The starting design was a 69-residue minibinder set against the neutral/alkaline non-lysosomal ceramidase C-terminal domain-containing protein of Rhodococcus koreensis, possibly just one domain of it. Every structure and binding effect described here was computed, not measured.

Target sequence: MMGYSGSDVPRGPAPRDLSQFQPYFGPGIDHDERPAGRAFGDTLTQPATKTQSGQQVTVEFVTGHPRDNPRRGGTFFEIQRLSGDHWLRHADDGDWSTKYHWTRTEPHRSVARITWDVPPGTPAGRYRVQHYGDSRNAAGAVTSFTGTSNDFDVE

Starting design: MRTYYIVELPDGLILPLKIGESFTDEVEGLVVSIEDENGEAKVTVRRKKDEDDVELRIEEAKVTRVVED

In silico complex, binder last:
């Protein structure tokens, strides 16, 4: 078993070559929509403002069908840590501490729920979650979007 | 080492899942999840719309284990 490094410089698991995935919508539902007053990538559930190792962070975003994100090499999100004035990747889809759950409960509308079990030894600091998604409109055009959660502190 | 699974359903849907992740489509009545069972991945595919007949059995989904260092 390899531990998760929790750091940052390596990108998520690129070798899967997720370019072989094709966008798929179920029969009768051939595009993504957003709730009224919302944009794709909007955060539906914000993280708690403070957390610590041993606790779980949960964030939810307005999203599209998960097969619409081929440009990210299969990465649906990053956990980022602030370093100076730059946000650096701390963890992503490839880390054991994270889970991605896609749910559709209404026609054309879906939610990306991202959880992070904060590992022992996680550096104290300011963090956020970014979700990388794609949406397909009724005309068939696919557009990429980024959702960004509120900042939160790991203590 | 990181381990994930490529789950391919008979209808052509392909899902990259880690243990504990899921794909839930309540509109189409499809739930796909993967759990650890005694060191083996157990993929569950359930189609609610087809109550009398079934969830898809594991032998109908192609499951490929991918291990990365």
């Amino acid at each position: 078993m390899m531990g998760y490094s929790g750091s940052d410089v390596p990108r998520g698991p690129a070798p899967r070559d997720l370019s072989q995935f094709q966008p798929y919508f179920g029969p009768g539902i051939d595009h993504d929509e957003r709730p009224a007053g919302r944009a794709f990538g909007d955060t539906l559930t914000q993280p708690a403002t403070k957390t610590q190792s041993g606790q779980q962070v949960t964030v939810e975003f307005v999203t599209g069908h998960p097969r619409d994100n081929p440009r990210r090499g299969g990465t649906f999100f990053e956990i980022q840590r602030l370093s100076g004035d730059h946000w650096l990747r701390h963890a992503d889809d490839g880390d054991w501490s994270t889970k991605y759950h896609w749910t559709r409960t209404e026609p054309h509308r879906s939610v990306a729920r991202i959880t992070w079990d904060v590992p022992p030894g996680t550096p104290a600091g300011r963090y956020r979650v970014q979700h990388y998604g794609d949406s397909r409109n009724a005309a068939g055009a696919v557009t990429s979007f980024t959702g960004t959660s509120n900042d939160f502190d790991v203590e | 080492m990181r381990t994930y699974y490529i789950v391919e359903l008979p209808d052509g849907l392909i899902l990259p899942l880690k243990i504990g992740e899921s794909f839930t489509d309540e509109v189409e009545g499809l739930v796909v999840s993967i759990e650890d069972e005694n060191g083996e991945a157990k993929v569950t595919v359930r189609r609610k719309k087809d109550e009398d007949d079934v969830e898809l059995r594991i032998e109908e989904a192609k499951v490929t284990r991918v291990v990365e260092d």

The binder's second strand ran alongside the target strand spanning T98 to R104, with binder T24 and E26 pairing backbone to backbone with it. Binder K18 hydrogen-bonded to the target backbone at D93, D95 and T98, and the binder loop carrying V27 and E28 lay near target G26, I29 and P107. This design was the first running best, and each candidate was built from and compared with the running best of the time.

The first candidate combined L13Q, F23I and D25E. Binder L13 had touched target Y24, F23 had rested against target H65, P66 and W102, and D25 had met target W102 and formed a salt bridge with R104. Together the mutations severely compromised predicted affinity and were dropped. No reliable binding arrangement emerged. Losing an aromatic ring, making a hydrophobic contact polar or lengthening the acid could each have contributed.

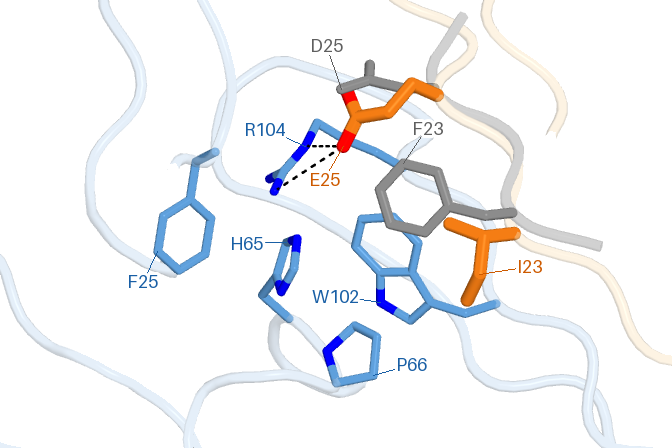
D25E and F23I are shown near target H65, P66, W102 and R104, with old side chains in gray, new ones in orange and target residues in blue. Dashes in these pictures mark polar contacts in a single prediction; the text counts only contacts that most of the models share.

E21D shortened a binder acid that had touched target K99 and Y100 and hydrogen-bonded to the Y100 backbone. Binding-wise, the variant was predicted to be improved, and it became the running best. D21 kept the Y100 contacts and gave up K99. As the binder moved, its S22 gained backbone pairing with target Y100, and its Y4 and P16 reached target R71. The shorter side chain may have let the two strands pair more closely.

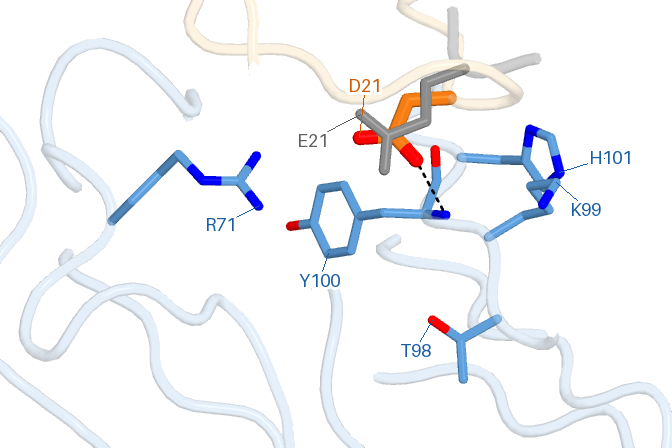
E21D is shown with target R71, K99, Y100 and H101.

K18F put an aromatic ring in place of the binder lysine, which had hydrogen-bonded to the backbone of target D93 and T98, touched D93 and G94, and sat near the like charge of K99. In the model, K18F seemed to diminish affinity sharply, and it was set aside. The binder could not be placed with confidence. Backbone carbonyls favor a hydrogen-bond donor, which a phenyl ring cannot supply.

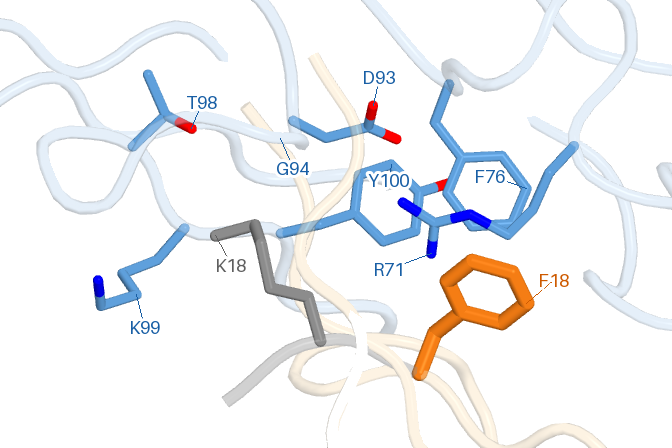
K18F, laid onto the earlier design's pose, is shown with target D93, G94, T98 and K99.

K18I replaced the same lysine, with its bonds to the target D93 and T98 backbone, by a branched aliphatic residue. It was flagged for a large predicted loss of affinity, and K18 stayed. Again there was no dependable pose. Since a smaller hydrophobe also fared badly, the missing polar tip seemed a likelier cause than ring bulk alone.

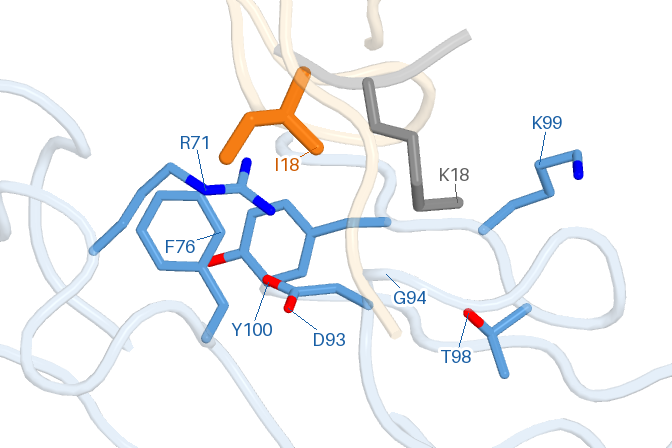
K18I, laid onto the earlier design's pose, is shown with target D93, G94, T98 and K99.

S22D introduced a charge where binder S22 had paired its backbone with target Y100 and W102 and hydrogen-bonded to H101. The mutation badly compromised computed affinity and was not kept. The model found no convincing way to dock it. Aspartate is larger than serine and a poor strand former, so it may have disturbed both the histidine contact and the pairing.

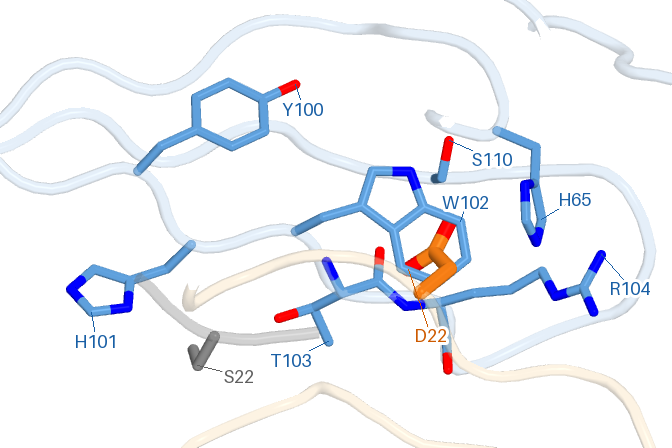
S22D, laid onto the earlier design's pose, is shown with target Y100, H101 and W102.

D25Y exchanged the binder acid that had touched target W102 and formed a salt bridge with R104. Predicted binding was heavily impaired, so D25 remained. No trustworthy pose came out. Tyrosine can stack against arginine or tryptophan, but here that apparently could not make up for a compact, negatively charged partner for target R104.

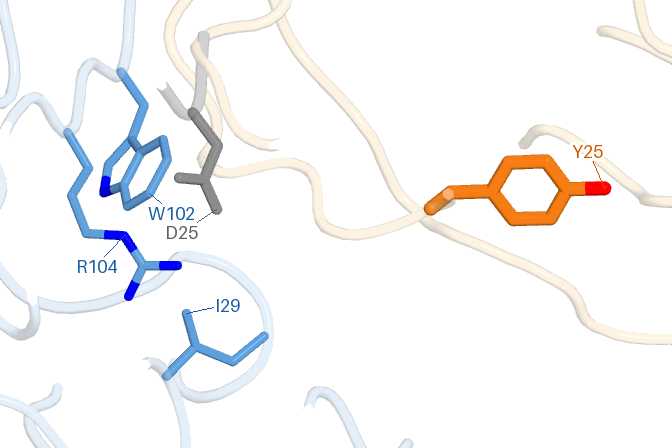
D25Y, laid onto the earlier design's pose, is shown with target I29, W102 and R104.

The next candidate carried P16Y, I19H and F23Y. Binder P16 had leaned on target R71, I19 had only grazed target K99, and F23 had lain against target H65, P66 and W102. The set seemed to enhance modelled affinity, and all three mutations joined E21D in the running best. Y16 now met target D68 and N69, H19 met target W96, and Y23 kept the old ring contacts while adding a hydrogen bond to target H65. Binder K18 lost its bond to the target D93 backbone, and binder D25 lost touch with target W102. Broader aromatic contact, the new hydrogen bond or removing a proline from a strand might each have helped, but none was tested alone.

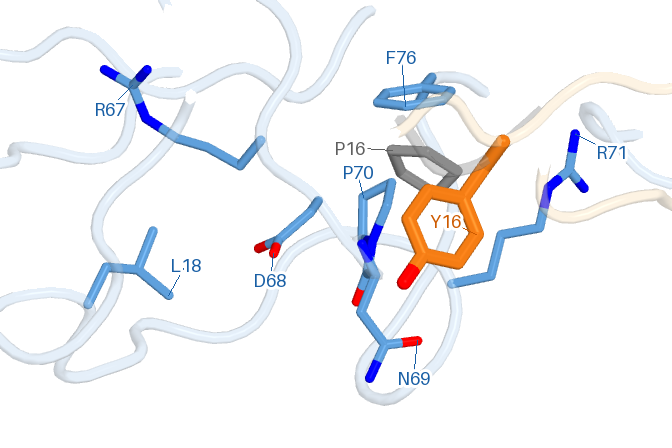
P16Y is shown with target D68, N69, P70 and R71.

S22Y placed a large ring at the binder serine that paired with target Y100 and W102 and hydrogen-bonded to H101. The calculation flagged a steep drop in affinity, and the mutation was discarded. Y22 preserved the backbone pairing but lay against target H101 without a hydrogen bond. The binder was displaced, and its K18 lost contact with target G94 and the D95 backbone. The ring probably needed more room than the site offered.

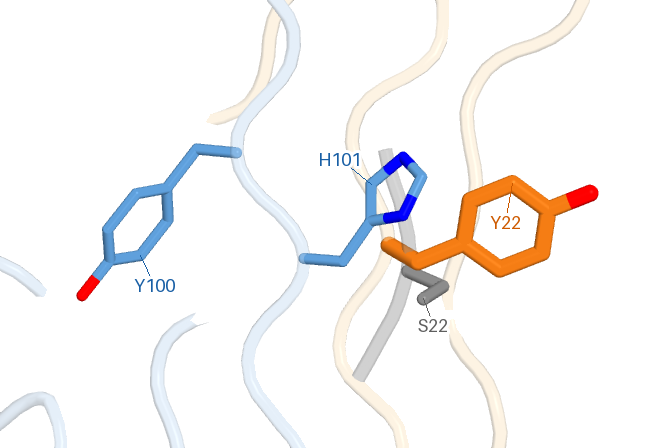
S22Y is shown with target Y100 and H101.

K18R kept the positive charge of binder K18, which now touched target D93 and G94 and bonded to the D95 and T98 backbone. The mutation compromised predicted affinity and was not carried forward. In a changed pose, R18 bonded to the backbone of target D93, D95 and T98 and to the T98 side chain. However, it lost G94 and sat near the positive charge of target R71 instead of K99. That repulsion, or the broader guanidinium group, may have outweighed the added hydrogen bonding.

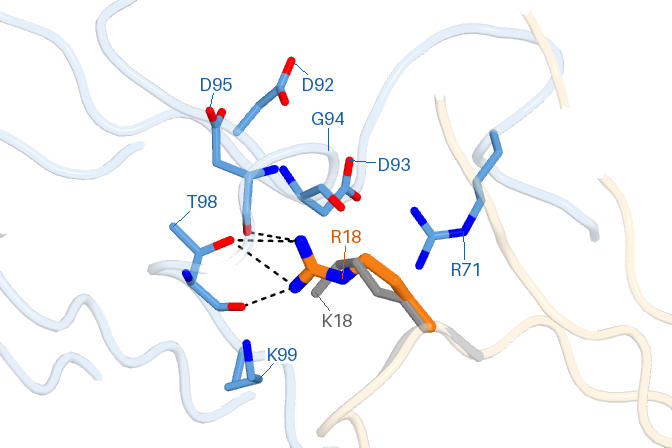
K18R is shown with target R71, D93, D95 and T98, with the old binder laid onto the new pose.

D21M swapped a long hydrophobe for the binder aspartate that touched target Y100 and hydrogen-bonded to its backbone. Binding-wise, the model showed the variant as impaired, and D21 was retained. M21 reached target F76, D93 and Y100 but lost the hydrogen bond. The binder resettled, its R2 and K18 forming salt bridges with target D93 and its G20 pairing with target Y100. Meanwhile its L13 left target Y24, and its K18 left target G94 and D95. Taken with the earlier glutamate, this suggested that a short polar side chain suited the position best.

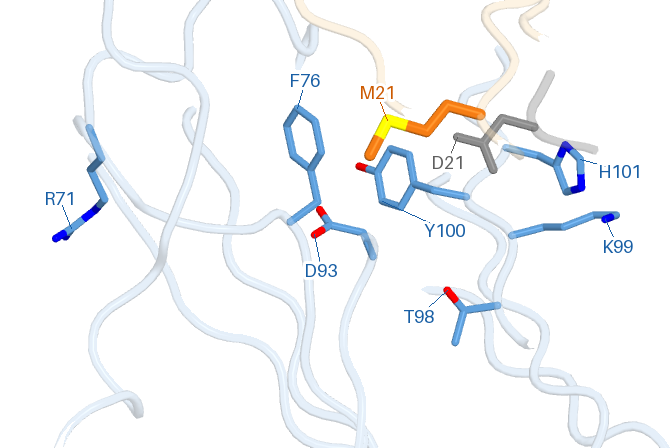
D21M is shown with target F76, D93 and Y100.

S22Q offered a longer, neutral polar group in place of the binder serine bonded to target H101. It seemed to diminish computed affinity, and the running best stood. Q22 still paired with target Y100 and W102, but the pose changed and the side chain touched H101 without hydrogen-bonding to it. As with aspartate and tyrosine, anything larger than serine appeared to fit poorly.

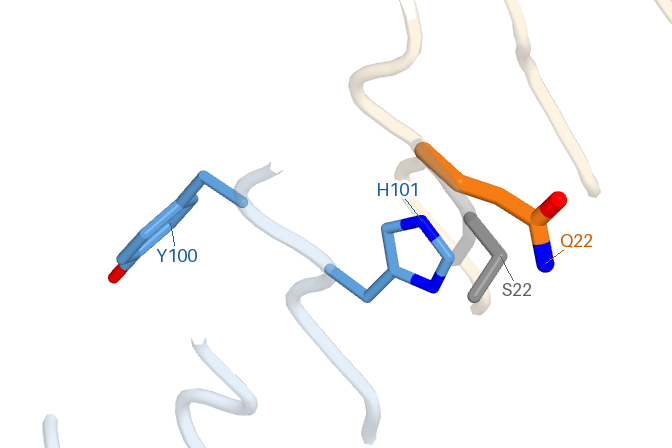
S22Q is shown with target Y100 and H101.

E28A trimmed a binder loop glutamate that had touched target P27. It registered as roughly neutral for predicted affinity and was not adopted. A28 made no lasting contact with the target, while the binder moved and its D25 came to lie against target R104. The glutamate had apparently been contributing little.

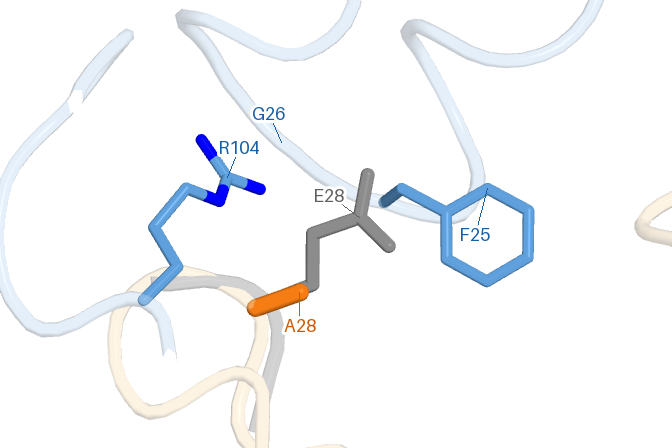
E28A is shown with target F25, G26 and R104, with the old binder laid onto the new pose.

K18Q removed the charge from the binder lysine that touched target D93 and G94 and bonded to the D95 and T98 backbone. The mutation lowered expected affinity, and lysine was kept. Q18 hydrogen-bonded to target D93 and to the backbone of D93 and G94, but no longer reached D95 or T98. Across the substitutions here, polar side chains did less harm than hydrophobic ones, yet the site seemed to prefer lysine's combination of length, slimness and charge.

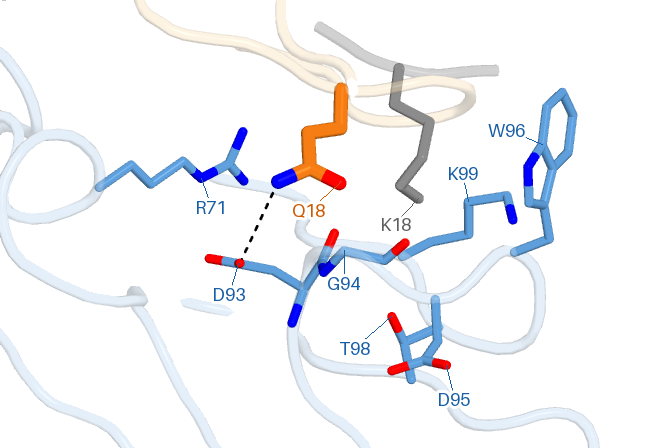
K18Q is shown with target D93, G94, D95 and T98.

E28L put a hydrophobic side chain in place of the binder glutamate beside target P27. Predicted binding was improved, and E28L was added to the running best. L28 nestled against target G26, P27 and I29. Farther away, binder R2 gained a hydrogen bond to the target R71 backbone, and binder Y4 gained one to target N69. Since alanine had changed little, the benefit probably came from covering this nonpolar patch rather than from removing the charge.

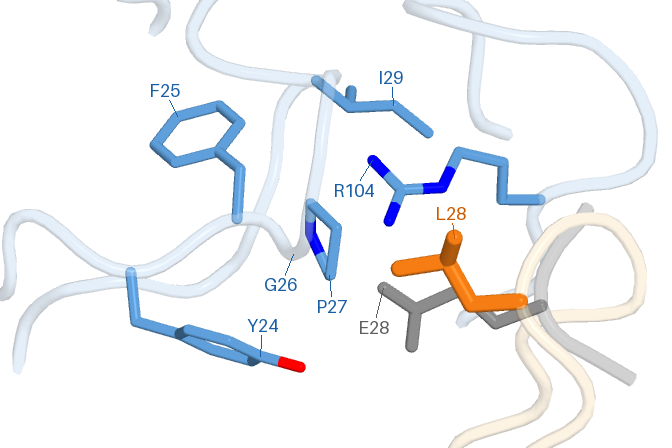
E28L is shown with target G26, P27 and I29.

Y16I, H19P and D21E were made together. Binder Y16 had touched target D68 and N69 and bonded through its backbone to R71, and H19 had rested on target W96. Binder D21 had held its contacts with target Y100 and by now formed a salt bridge with target R71. The combination seemed to cut modelled affinity drastically and was rejected. No credible pose was found. Proline can disrupt a strand, isoleucine lacks tyrosine's ring, and glutamate reversed an earlier gain, but their effects could not be separated.

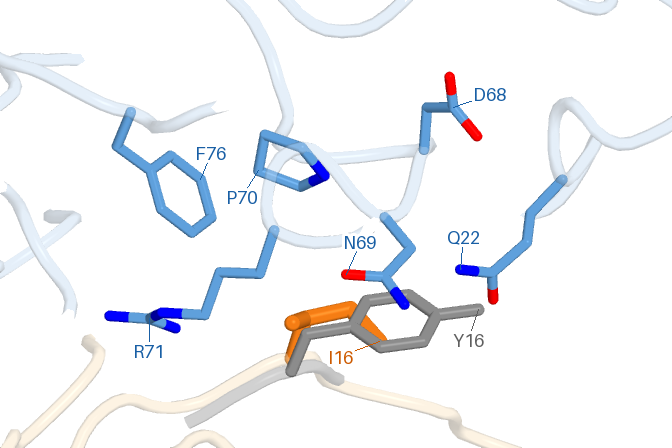
Y16I, laid onto the earlier design's pose, is shown with target D68, N69, P70 and R71.

V43I enlarged a residue in the binder's fourth strand that had no persistent contact with the target. It was flagged for a predicted loss of affinity and left out. I43 made no steady contact either. Binder Y16 gained contact with target P70 but lost its backbone bond to R71, and binder R2 lost its bonds to the target R71 and G74 backbone. Direct contacts did not explain this, though the extra bulk may have altered the binder's own packing.

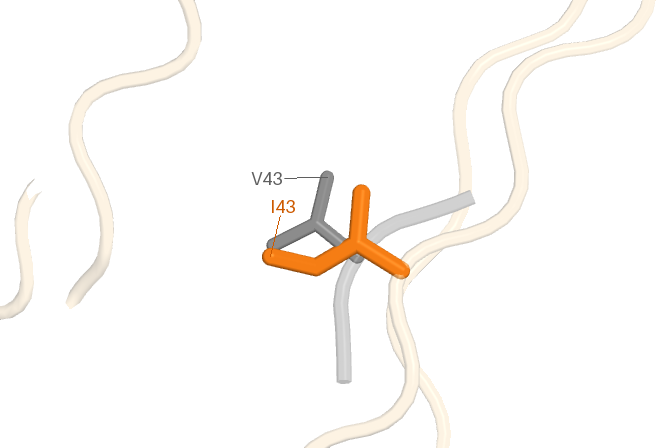
V43I is shown alone, with no target residue close enough to be drawn.

Another candidate combined S22I, T24W and D25E. Binder S22 had paired with target Y100 and W102 and bonded to H101, T24 had paired with target W102 and R104 and touched T103, and D25 had held the salt bridge to target R104. The mutations greatly compromised computed affinity, and none was kept. The model could not settle on a pose. Enlarging these side chains along the paired strand may have crowded it, although no single mutation could be blamed.

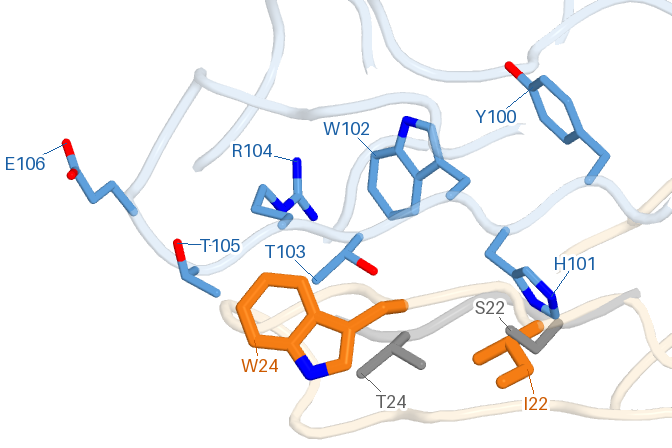
T24W and S22I, laid onto the earlier design's pose, are shown with target Y100, H101, W102, T103 and R104.

T24V replaced a hydroxyl with a methyl group on the binder residue that paired with target W102 and R104 and touched T103. Binding-wise, the prediction was for an impaired variant, and T24 stayed. V24 kept the same local contacts, so these did not account for the loss. The binder did move, and its R2 lost hydrogen bonds to the target R71 and G74 backbone while its Y4 lost the one to target N69. The hydroxyl may have helped set the binder's orientation.

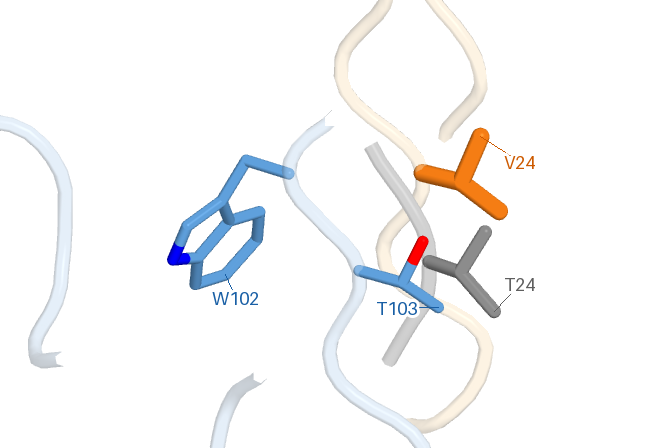
T24V is shown with target W102 and T103.

The best design overall was therefore the E28L candidate, which also carried P16Y, I19H, E21D and F23Y. Its predicted binding was far better than that of the start, and its interface was modelled with confidence.

Final design: MRTYYIVELPDGLILYLKHGDSYTDEVLGLVVSIEDENGEAKVTVRRKKDEDDVELRIEEAKVTRVVED

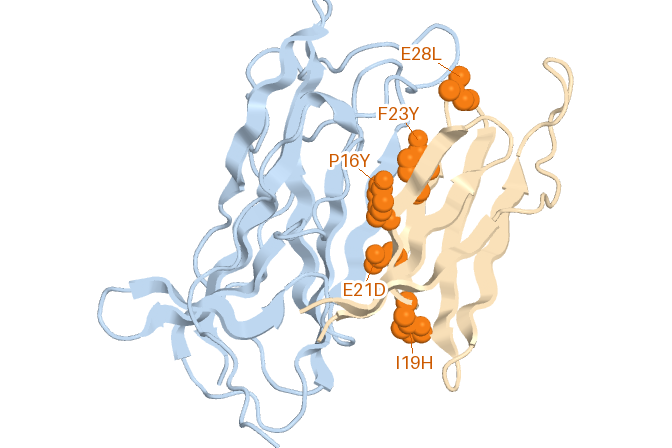
The whole final complex is shown with the target in pale blue, the binder in pale orange and the side chains that differ from the start as orange spheres.

For this target, the predictions favored a binder strand paired with target Y100, W102 and R104 through binder positions 22, 24 and 26. Along it they favored compact polar side chains: aspartate at 21 near target Y100 and R71, serine at 22 for target H101, threonine at 24 beside target T103, and aspartate at 25 for target R104. Binder position 18 did best with lysine reaching the target backbone between D93 and T98.

Larger side chains were favored around these anchors, with leucine at binder position 28 covering target G26, P27 and I29. Binder Y16 against target D68 and N69, H19 against target W96, and Y23 against target H65, P66 and W102 were supported only as a group. Binder R2 and Y4 added contacts around target N69 and R71, and V27 lay against target I29 and R104 to P107, though none of these was varied.

The predictions argued against hydrophobes at binder positions 18 and 21, anything larger than serine at 22, losing the hydroxyl at 24, a ring in place of the acid at 25, and extra bulk at 43, even though that position made no steady contact with the target.